# Designing a minibinder against a DUF4123 protein

The target is a DUF4123 domain-containing protein from Litoreibacter albidus.

Target sequence: MPPAAGQTTVVAGITPVIPTAVCLQQTPIPDVVPLDSQTGIWPLKTVPDTLLDALFAQPEPTAAEIAEYGDKIAVPPMKTYVVIDTAKLVQGRSVVEACDLPWRCLLKGEVAEELGDVLPYLVELDQDARFTRVLLTHLPDVAQEMATMHLCHKEPGIFIRSRADMDTLWGHLRKYTRVSDDAGKWYYFRFWEGRNLSGVLEAMSQNQLTQFFRGIASIVAVYRGAAAWKAEVYSLEEA

Starting binder sequence: MESLEEAAKKAAEILKEKAEKKGLEYLVIFIESIQAEIELAKKFSPEDREDYYSQALAVLSNLEDRFFGEIS

The two are predicted to dock like this:
């Protein structure tokens, strides 16, 4: 039996269009080495070599992207965002708001007032930015709380590859910060917790995956494994 | 000797009670969301499960420091 990709709509007298099935692809990047102090090196790397393509490559537009934007030359460059969990950082709000990159908080209103500076932030990264380097640096001989020097060891969030601008991606991601159970009790869906992402995405239906990944080319989670640092790249492929 | 799972569950319950007594309704929901994640983690591989419990404890510790830490 073919897997359902979502709702099928039938119009009287017309053969129904079967939605394209999608499957979640998980691509490991083993043996990641966070950046060190890079003593004697100029210019400083901002991205570990094994992560460079996953985080900052400029892929050719896909046929779906060309159709969406109308023309190949109208397809915007691929951007890189991070969703930062400031609950994991000492003075995390201040760290993000001072990073010299565009940012928006994913929560607002009474929630944001009460929670203060333990809120998720969306940041648009630049490959050359100091903040990008700090996110991917771990200095074992420096105090773990020195957020201006290294953050990789805090596993502060997930990276998102998207052609969407900040406002569009921000509006999309805000739709997913909350979920409800069958009794109507709501919870935060903390999709920026990279270690949970495999299990969470595998539990989604095809319709949920298609909706969640709309405008998202891939998600990259970087974390410490038992023997070495690693990353997982999550994307949707047509089945 | 306490497993990481039991430590995370206990820390979450203690912190939730503190938040309830202070009327911090959104913090309560935050903690309940972590409690739900702890339950979902039972479906992970043993290694992934243990890694999640360790991260959950770190987040709960930061929340406790932020909302209930001593004023200096």
């Amino acid at each position: 039996m073919p897997p359902a990709a979502g709702q099928t709509t039938v119009v009287a007298g017309i053969t129904p269009v079967i939605p394209t099935a999608v499957c979640l692809q998980q691509t490991p990047i083993p043996d990641v080495v966070p950046l060190d102090s890079q003593t004697g090196i100029w210019p400083l790397k901002t991205v570990p070599d094994t992560l460079l393509d996953a985080l900052f490559a400029q892929p050719e537009p896909t046929a779906a992207e060309i159709a969406e934007y109308g023309d190949k030359i109208a397809v915007p460059p691929m951007k890189t965002y991070v969703v930062i969990d400031t609950a994991k950082l000492v003075q995390g709000r201040s760290v993000v708001e001072a990073c010299d990159l565009p940012w928006r908080c994913l929560l607002k209103g009474e929630v944001a007032e009460e929670l203060g500076d333990v809120l998720p932030y969306l940041v648009e990264l630049d490959q050359d930015a100091r903040f990008t380097r700090v996110l991917l640096t771990h200095l074992p001989d420096v105090a773990q709380e020195m957020a201006t020097m290294h953050l990789c060891h805090k596993e502060p969030g997930i990276f998102i590859r998207s052609r969407a601008d900040m406002d569009t991606l921000w509006g999309h991601l805000r739709k997913y910060t909350r979920v409800s159970d069958d009794a109507g009790k709501w919870y935060y869906f903390r999709f920026w917790e990279g270690r949970n992402l495999s299990g969470v995405l595998e539990a989604m239906s095809q319709n949920q995956l298609t909706q969640f990944f709309r405008g998202i080319a891939s998600i990259v989670a970087v974390y410490r494994g038992a023997a070495a640092w690693k990353a997982e790249v999550y994307s949707l492929e047509e089945a | 000797m306490e497993s990481l799972e039991e430590a995370a569950k206990k820390a979450a319950e203690i912190l939730k009670e503190k938040a309830e007594k202070k009327g911090l309704e959104y913090l309560v929901i935050f903690i309940e969301s972590i409690q739900a994640e702890i339950e979902l983690a039972k479906k992970f591989s043993p290694e992934d499960r243990e890694d999640y419990y360790s991260q959950a404890l770190a987040v709960l510790s930061n929340l406790e420091d932020r909302f209930f830490g001593e004023i200096s």

Every structure and binding effect here is predicted, and none is measured.

## Along the binder's second and third helices

The first design combines Tyr26Asn, Ser33Trp and Glu47Phe. In the starting binder, our first reference, Tyr26 touches target Glu110, Val111, Glu114 and Trp186, Ser33 meets target Tyr187 and Tyr188, and Glu47 grazes target Ala226. Is this an improvement or a regression? A large predicted regression. The binder shifts, Asn26 has no lasting partner, Trp33 lands on target Val90, Glu145 and Met146, and Phe47 only brushes target Trp42. The second helix seems to lose its footing.

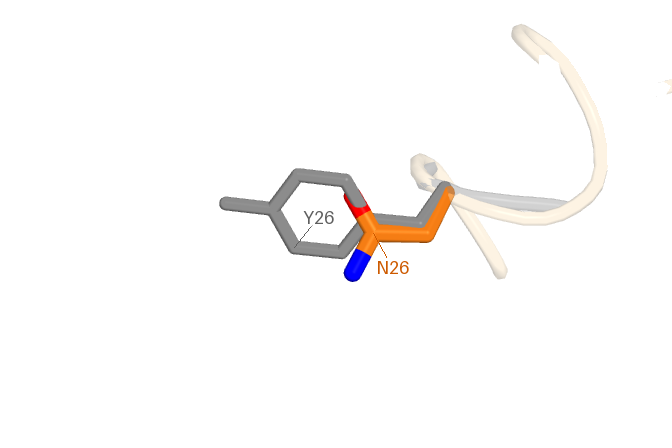
Tyr26Asn is shown with no target residue near enough to draw; in close-ups, old side chains are gray, new ones orange and target residues blue. Throughout, dashed lines are the polar contacts of just the one model drawn; some don't hold up in repeat predictions, and the text doesn't count them.

Binder Glu37 forms a salt bridge with target Arg190, while Tyr52, Asn62 and Leu63 meet target Asn196, Ala87 and Val118, respectively. Would Glu37Lys, Tyr52Lys, Asn62Asp and Leu63Phe make the binder better? Probably not; it looks far worse, with no reliable placement on the target. A lysine facing an arginine may be repelled, though any of the four could contribute.

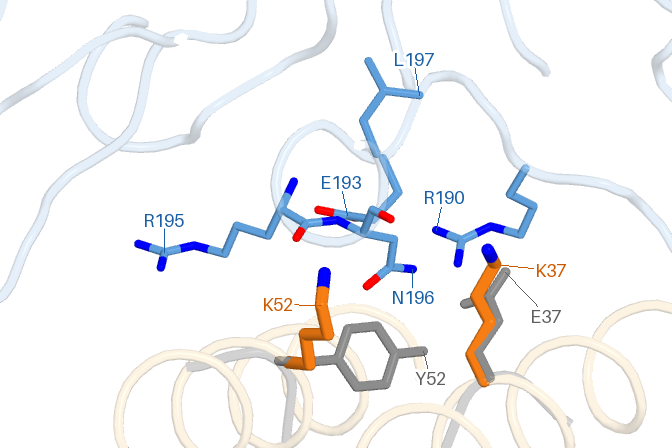
Glu37Lys and Tyr52Lys are shown with target Arg190, Glu193, Arg195 and Asn196.

Binder Ser33 rests against target Tyr187 and Tyr188 and hydrogen-bonds to the latter's backbone. Would Ser33Trp alone hurt binding? Yes, it is predicted to hurt badly. No dependable pose emerges, which suggests that the bulky ring cannot fit where the helix runs so close to the target's strand.

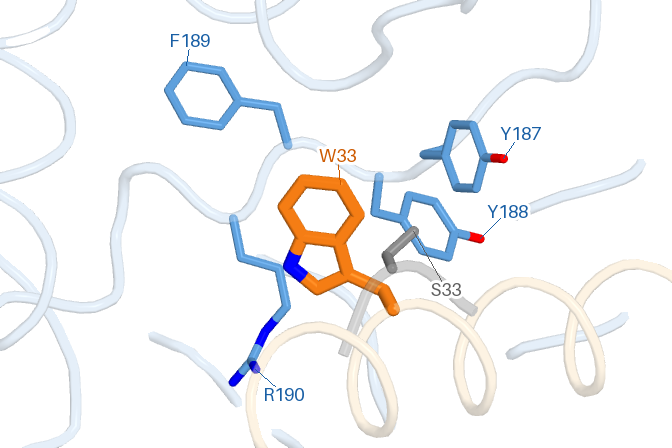
Ser33Trp is shown with target Tyr187, Tyr188, Phe189 and Arg190.

Asp51, on the binder's third helix, forms a salt bridge with target Arg195. Does Asp51Ile reduce binding? No, predicted binding increases, and this design becomes the reference. Ile51 still lies against Arg195, perhaps because a nonpolar side chain suits the arginine's hydrocarbon stem. The contacts do not fully explain the gain, since binder Arg66 also loses its backbone hydrogen bonds and its contact with target Val118.

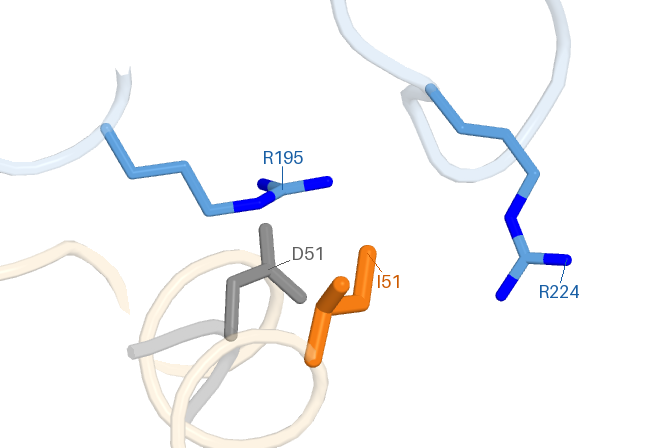
Asp51Ile is shown with target Arg195 and Arg224.

Next come Leu40Met, Ala58Asp, Val59Thr and Arg66Lys. Binder Leu40 and Ala58 have no stable partners, Val59 touches target Lys88, and Arg66 pairs with target Asp117. Is this an improvement or a regression? A predicted improvement, and all four are carried forward. Lys66 keeps the salt bridge and hydrogen-bonds to the backbones of target Thr86, Leu89 and Asp117. Binder Thr59 meets target Ala87, Asn62 gains a bond to target Lys88's backbone, and Met40 and Asp58 stay unengaged. Lysine's compact charged tip may fit well among backbone carbonyls, but its contribution is not isolated.

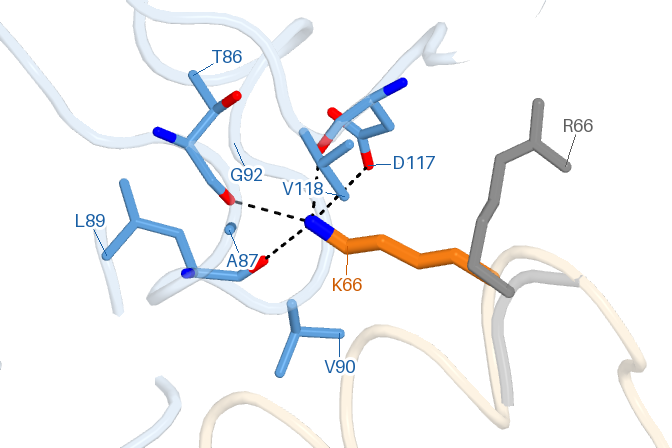
Arg66Lys is shown with target Thr86, Leu89, Val90 and Asp117.

## Around target Glu114, Leu115 and Tyr188

Binder Tyr26 hydrogen-bonds to target Glu110, Glu32 pairs with target Lys185, Gln55 bonds to target Glu155 and Arg195, and Phe67 covers target Leu115 and Val118. Would Tyr26Phe, Glu32Leu, Gln55Glu and Phe67Met make the binder better? Probably not; it looks much worse and finds no convincing pose. The lost hydroxyl, the lost salt bridge and a new negative charge near Glu155 are all plausible causes.

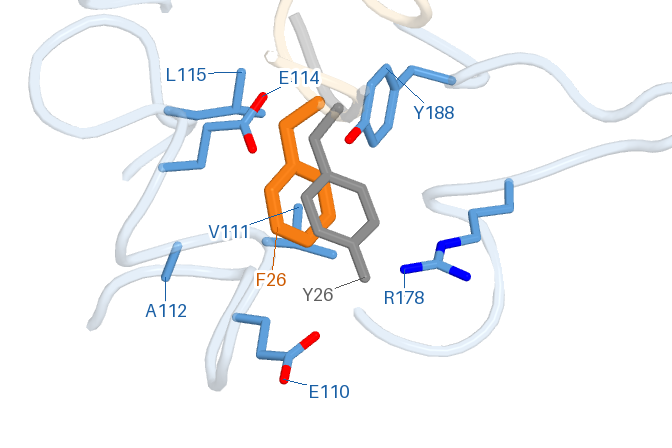
Tyr26Phe is shown with target Glu110, Val111, Glu114 and Leu115.

Binder Phe30 nestles among target Ala87, Leu115, Val118 and Tyr188, Asp48 pairs with target Lys230, and Gln55 links target Glu155 and Arg195. Would Phe30Glu, Asp48Asn and Gln55Asn weaken the hold? Yes, the predicted loss is large. Glu30 gains a salt bridge with target Arg190 but leaves Ala87 and Val118. Asn48 merely grazes target Ser198, and Asn55 switches to target Glu193 and Asn196. Burying a charge in a greasy patch may cost more than the new bonds repay.

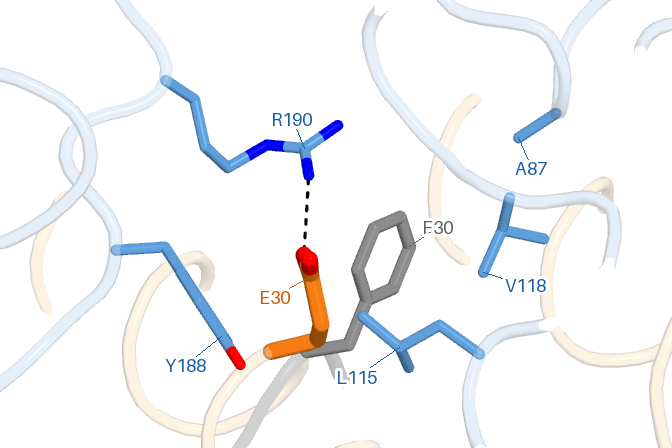
Phe30Glu is shown with target Ala87, Leu115, Val118, Tyr188 and Arg190.

Binder Tyr26 bonds to target Glu110, Ile29 leans on target Trp186 and Tyr188, and Glu37 pairs with target Arg190. Do Tyr26Arg, Ile29Val and Glu37Asp reduce binding? Yes, predicted binding falls sharply. The binder sits differently, with Arg26 on target Thr39, Val29 on target Trp42, and Asp37 on target Arg130 and Thr148. Altering three contacts along one helix probably undermines the original fit.

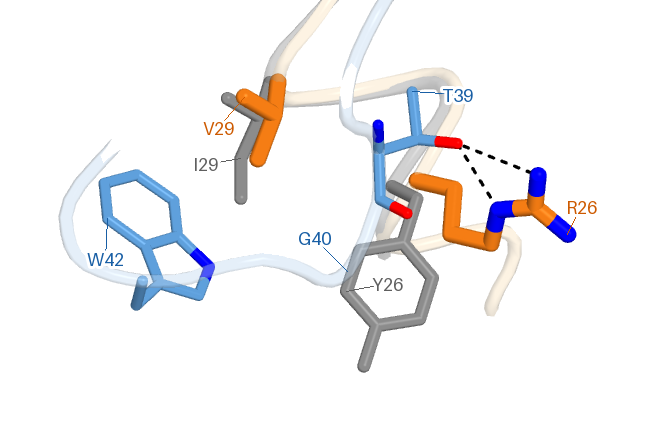
Tyr26Arg and Ile29Val are shown with target Thr39, Gly40 and Trp42.

Now take Leu27Gln, Ala36Ile and Glu64Leu. Binder Leu27 touches target Leu115 and bonds through its own backbone to target Glu114, while Ala36 and Glu64 make no consistent contact. Is this a step forward or back? Forward, by prediction, and it becomes the reference. Gln27 bonds to Glu114's backbone, although nearby binder backbone bonds to that residue disappear. Ile36 reaches target Tyr187, and Leu64 has no partner. The added nonpolar packing or the new hydrogen bond could account for the gain.

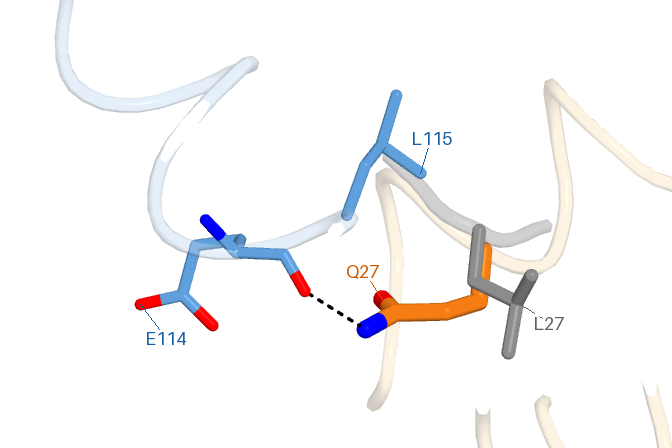
Leu27Gln is shown with target Glu114 and Leu115.

## Beside target Arg190, Arg195 and Asn196

Binder Glu37 pairs with target Arg190 but also sits near the like charge of target Glu193. Would Glu37Met make the binder better? Probably not; it looks far worse, with no trustworthy pose. Any relief from repulsion apparently fails to make up for losing a polar bond to Arg190.

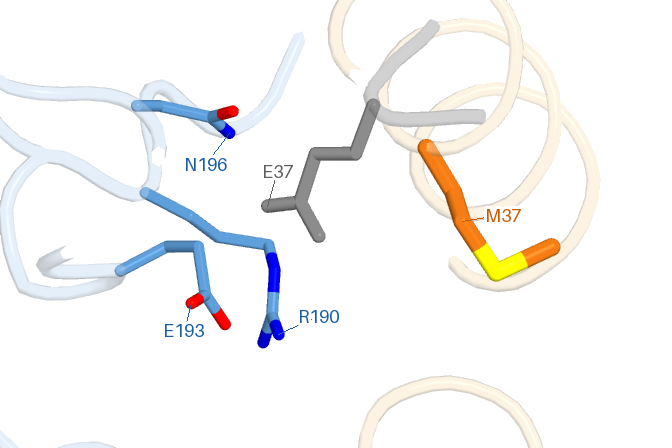
Glu37Met is shown with target Arg190, Glu193 and Asn196.

Suppose Glu37Met comes with Glu47Ala, Asp48Pro and Asn62Tyr. The old residues meet, in order, target Arg190, Ala226, Lys230, and the backbone of Ala87 and Lys88. Would this combination hurt binding? Yes, it is predicted to hurt severely, and placement is again uncertain. Glu37Met alone is enough for such a loss, and proline may also disturb the third helix.

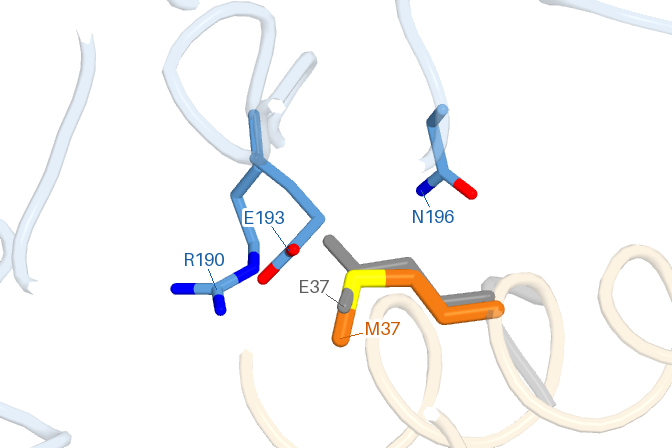
Glu37Met, from this combination, is shown with target Arg190, Glu193 and Asn196.

Phe44, in the loop between the binder's second and third helices, lies against target Arg195 and Asn196. Does Phe44Leu reduce binding? Yes, the computed drop is large, and no clear pose remains. Leucine is also hydrophobic, so the ring's size or flat face probably matters here.

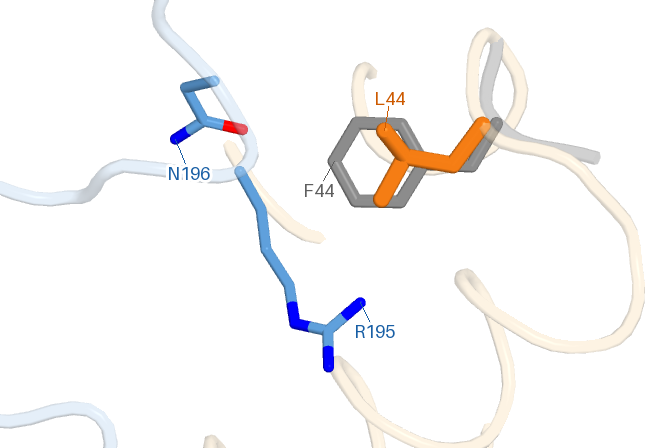
Phe44Leu is shown with target Arg195 and Asn196.

Return to binder Glu37, beside target Arg190 and Glu193. Is Glu37Tyr an improvement or a regression? Neither; it is predicted to perform on par, and the reference keeps glutamate. Tyr37 hydrogen-bonds to Arg190's backbone and rests on target Arg190, Glu193 and Asn196, while binder Tyr26 and Met40 lose touch with target Trp186 and Asn196, respectively. Charge seems dispensable if a long enough side chain still makes a polar bond to Arg190.

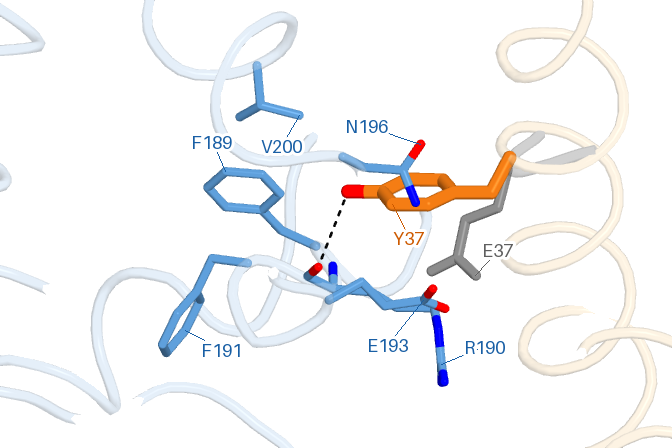
Glu37Tyr is shown with target Arg190, Glu193 and Asn196.

## Across the breadth of the interface

Binder Gln27 bonds to target Glu114's backbone, while Glu37 and Asp48 pair with target Arg190 and Lys230. Would Gln27Asn, Glu37Asp and Asp48Glu make the binder better? Probably not; it looks much worse. Each new residue keeps its partner, but the binder shifts: its Tyr26 loses the bond to target Glu110, and both Tyr26 and Ile29 leave target Trp186. Keeping those pairings with different side-chain lengths may pull the helix out of position.

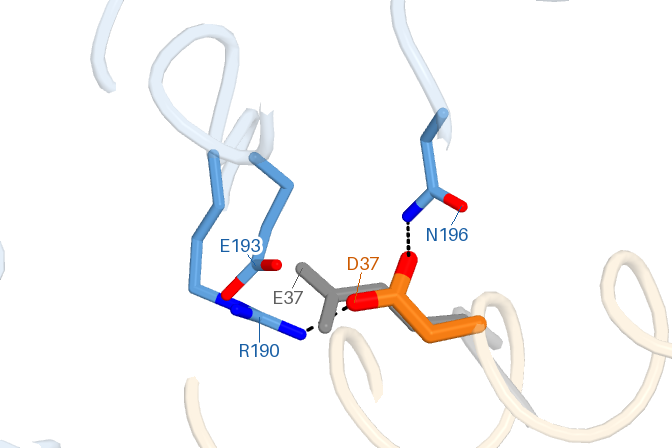
Glu37Asp is shown with target Arg190, Glu193 and Asn196.

Binder Tyr26 spans target Glu110, Leu115 and Trp186, Phe44 and Ile51 both touch target Arg195, and Thr59 meets target Ala87. Would Tyr26His, Phe44Met, Ile51His and Thr59Val hurt binding? Yes, heavily, according to the prediction. The binder adopts another pose, with His26 at target Arg93, Ser94 and Glu97, and Met44, His51 and Val59 at target Met149, Thr39 and Arg130. Losing the Phe44 ring is one suspect, given the result with leucine.

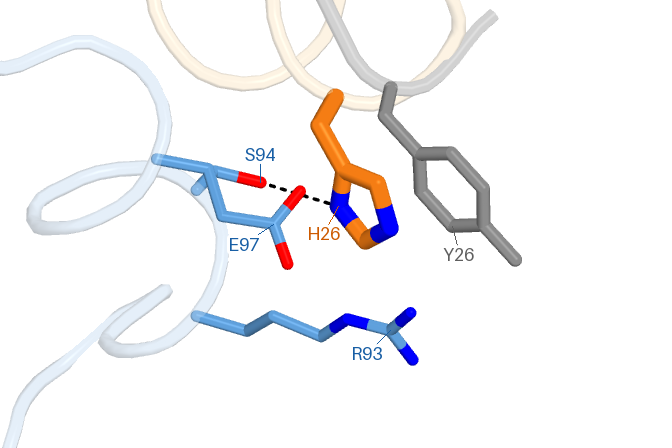
Tyr26His is shown with target Arg93, Ser94 and Glu97.

Binder Phe30 fills the patch around target Leu115, Gln55 bonds to target Glu155 and Arg195, and Lys66 engages target Thr86, Leu89 and Asp117. Do Phe30Trp, Gln55Ser and Lys66Arg reduce binding? Yes, predicted binding falls, though less steeply than in the other losses. Trp30 keeps the same neighbors, but Ser55 loses its partners, Arg66 only rests against Asp117, and binder Asn62 loses its bonds to the target's backbone. The missing polar bonds are the likeliest explanation.

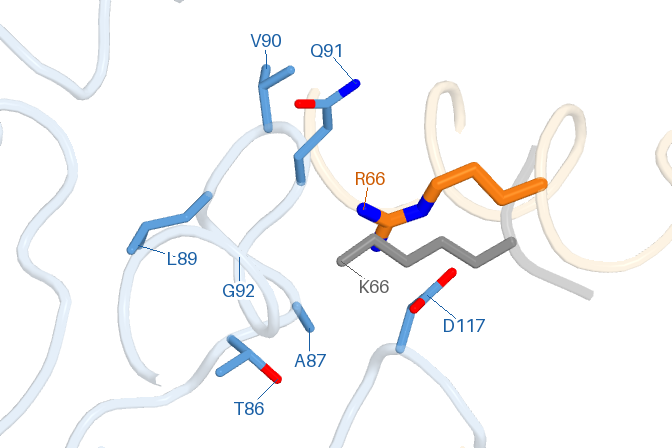
Lys66Arg is shown with target Thr86, Leu89, Val90 and Asp117.

## The interface as a whole

The best design carries Leu27Gln, Ala36Ile, Leu40Met, Asp51Ile, Ala58Asp, Val59Thr, Glu64Leu and Arg66Lys. It is predicted to bind far better than the start, with a confidently modelled interface.

Final binder sequence: MESLEEAAKKAAEILKEKAEKKGLEYQVIFIESIQIEIEMAKKFSPEDREIYYSQALDTLSNLLDKFFGEIS

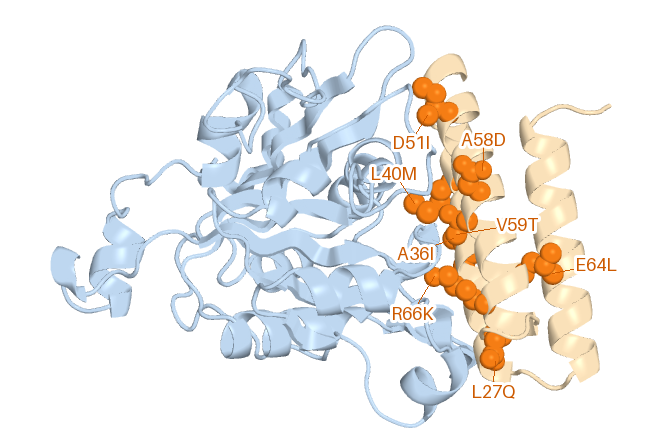
The final complex shows the target in pale blue, the binder in pale orange and the mutated side chains as orange spheres.

What does this target want? On the binder's second helix, the predictions favor a small residue at 33 against target Tyr188, and glutamate or tyrosine at 37 to bond with target Arg190. Beyond that helix, they favor phenylalanine at 44 and isoleucine at 51, both against target Arg195. Single mutations support each of these preferences.

With less certainty, because the mutations come in groups, they favor binder Tyr26 at target Glu110, an aromatic ring at 30 against target Leu115 and Val118, and isoleucines at 29 and 36 along the target's aromatic strand. They also favor hydrogen bonds from binder Gln27, Gln55, Asn62 and Lys66, most of them to the target's backbone.

The predictions argue against tryptophan at binder position 33, methionine at 37, leucine at 44 and probably a charge at 30. They also urge care with side-chain length, since even mutations that preserve charge can together shift the whole binder.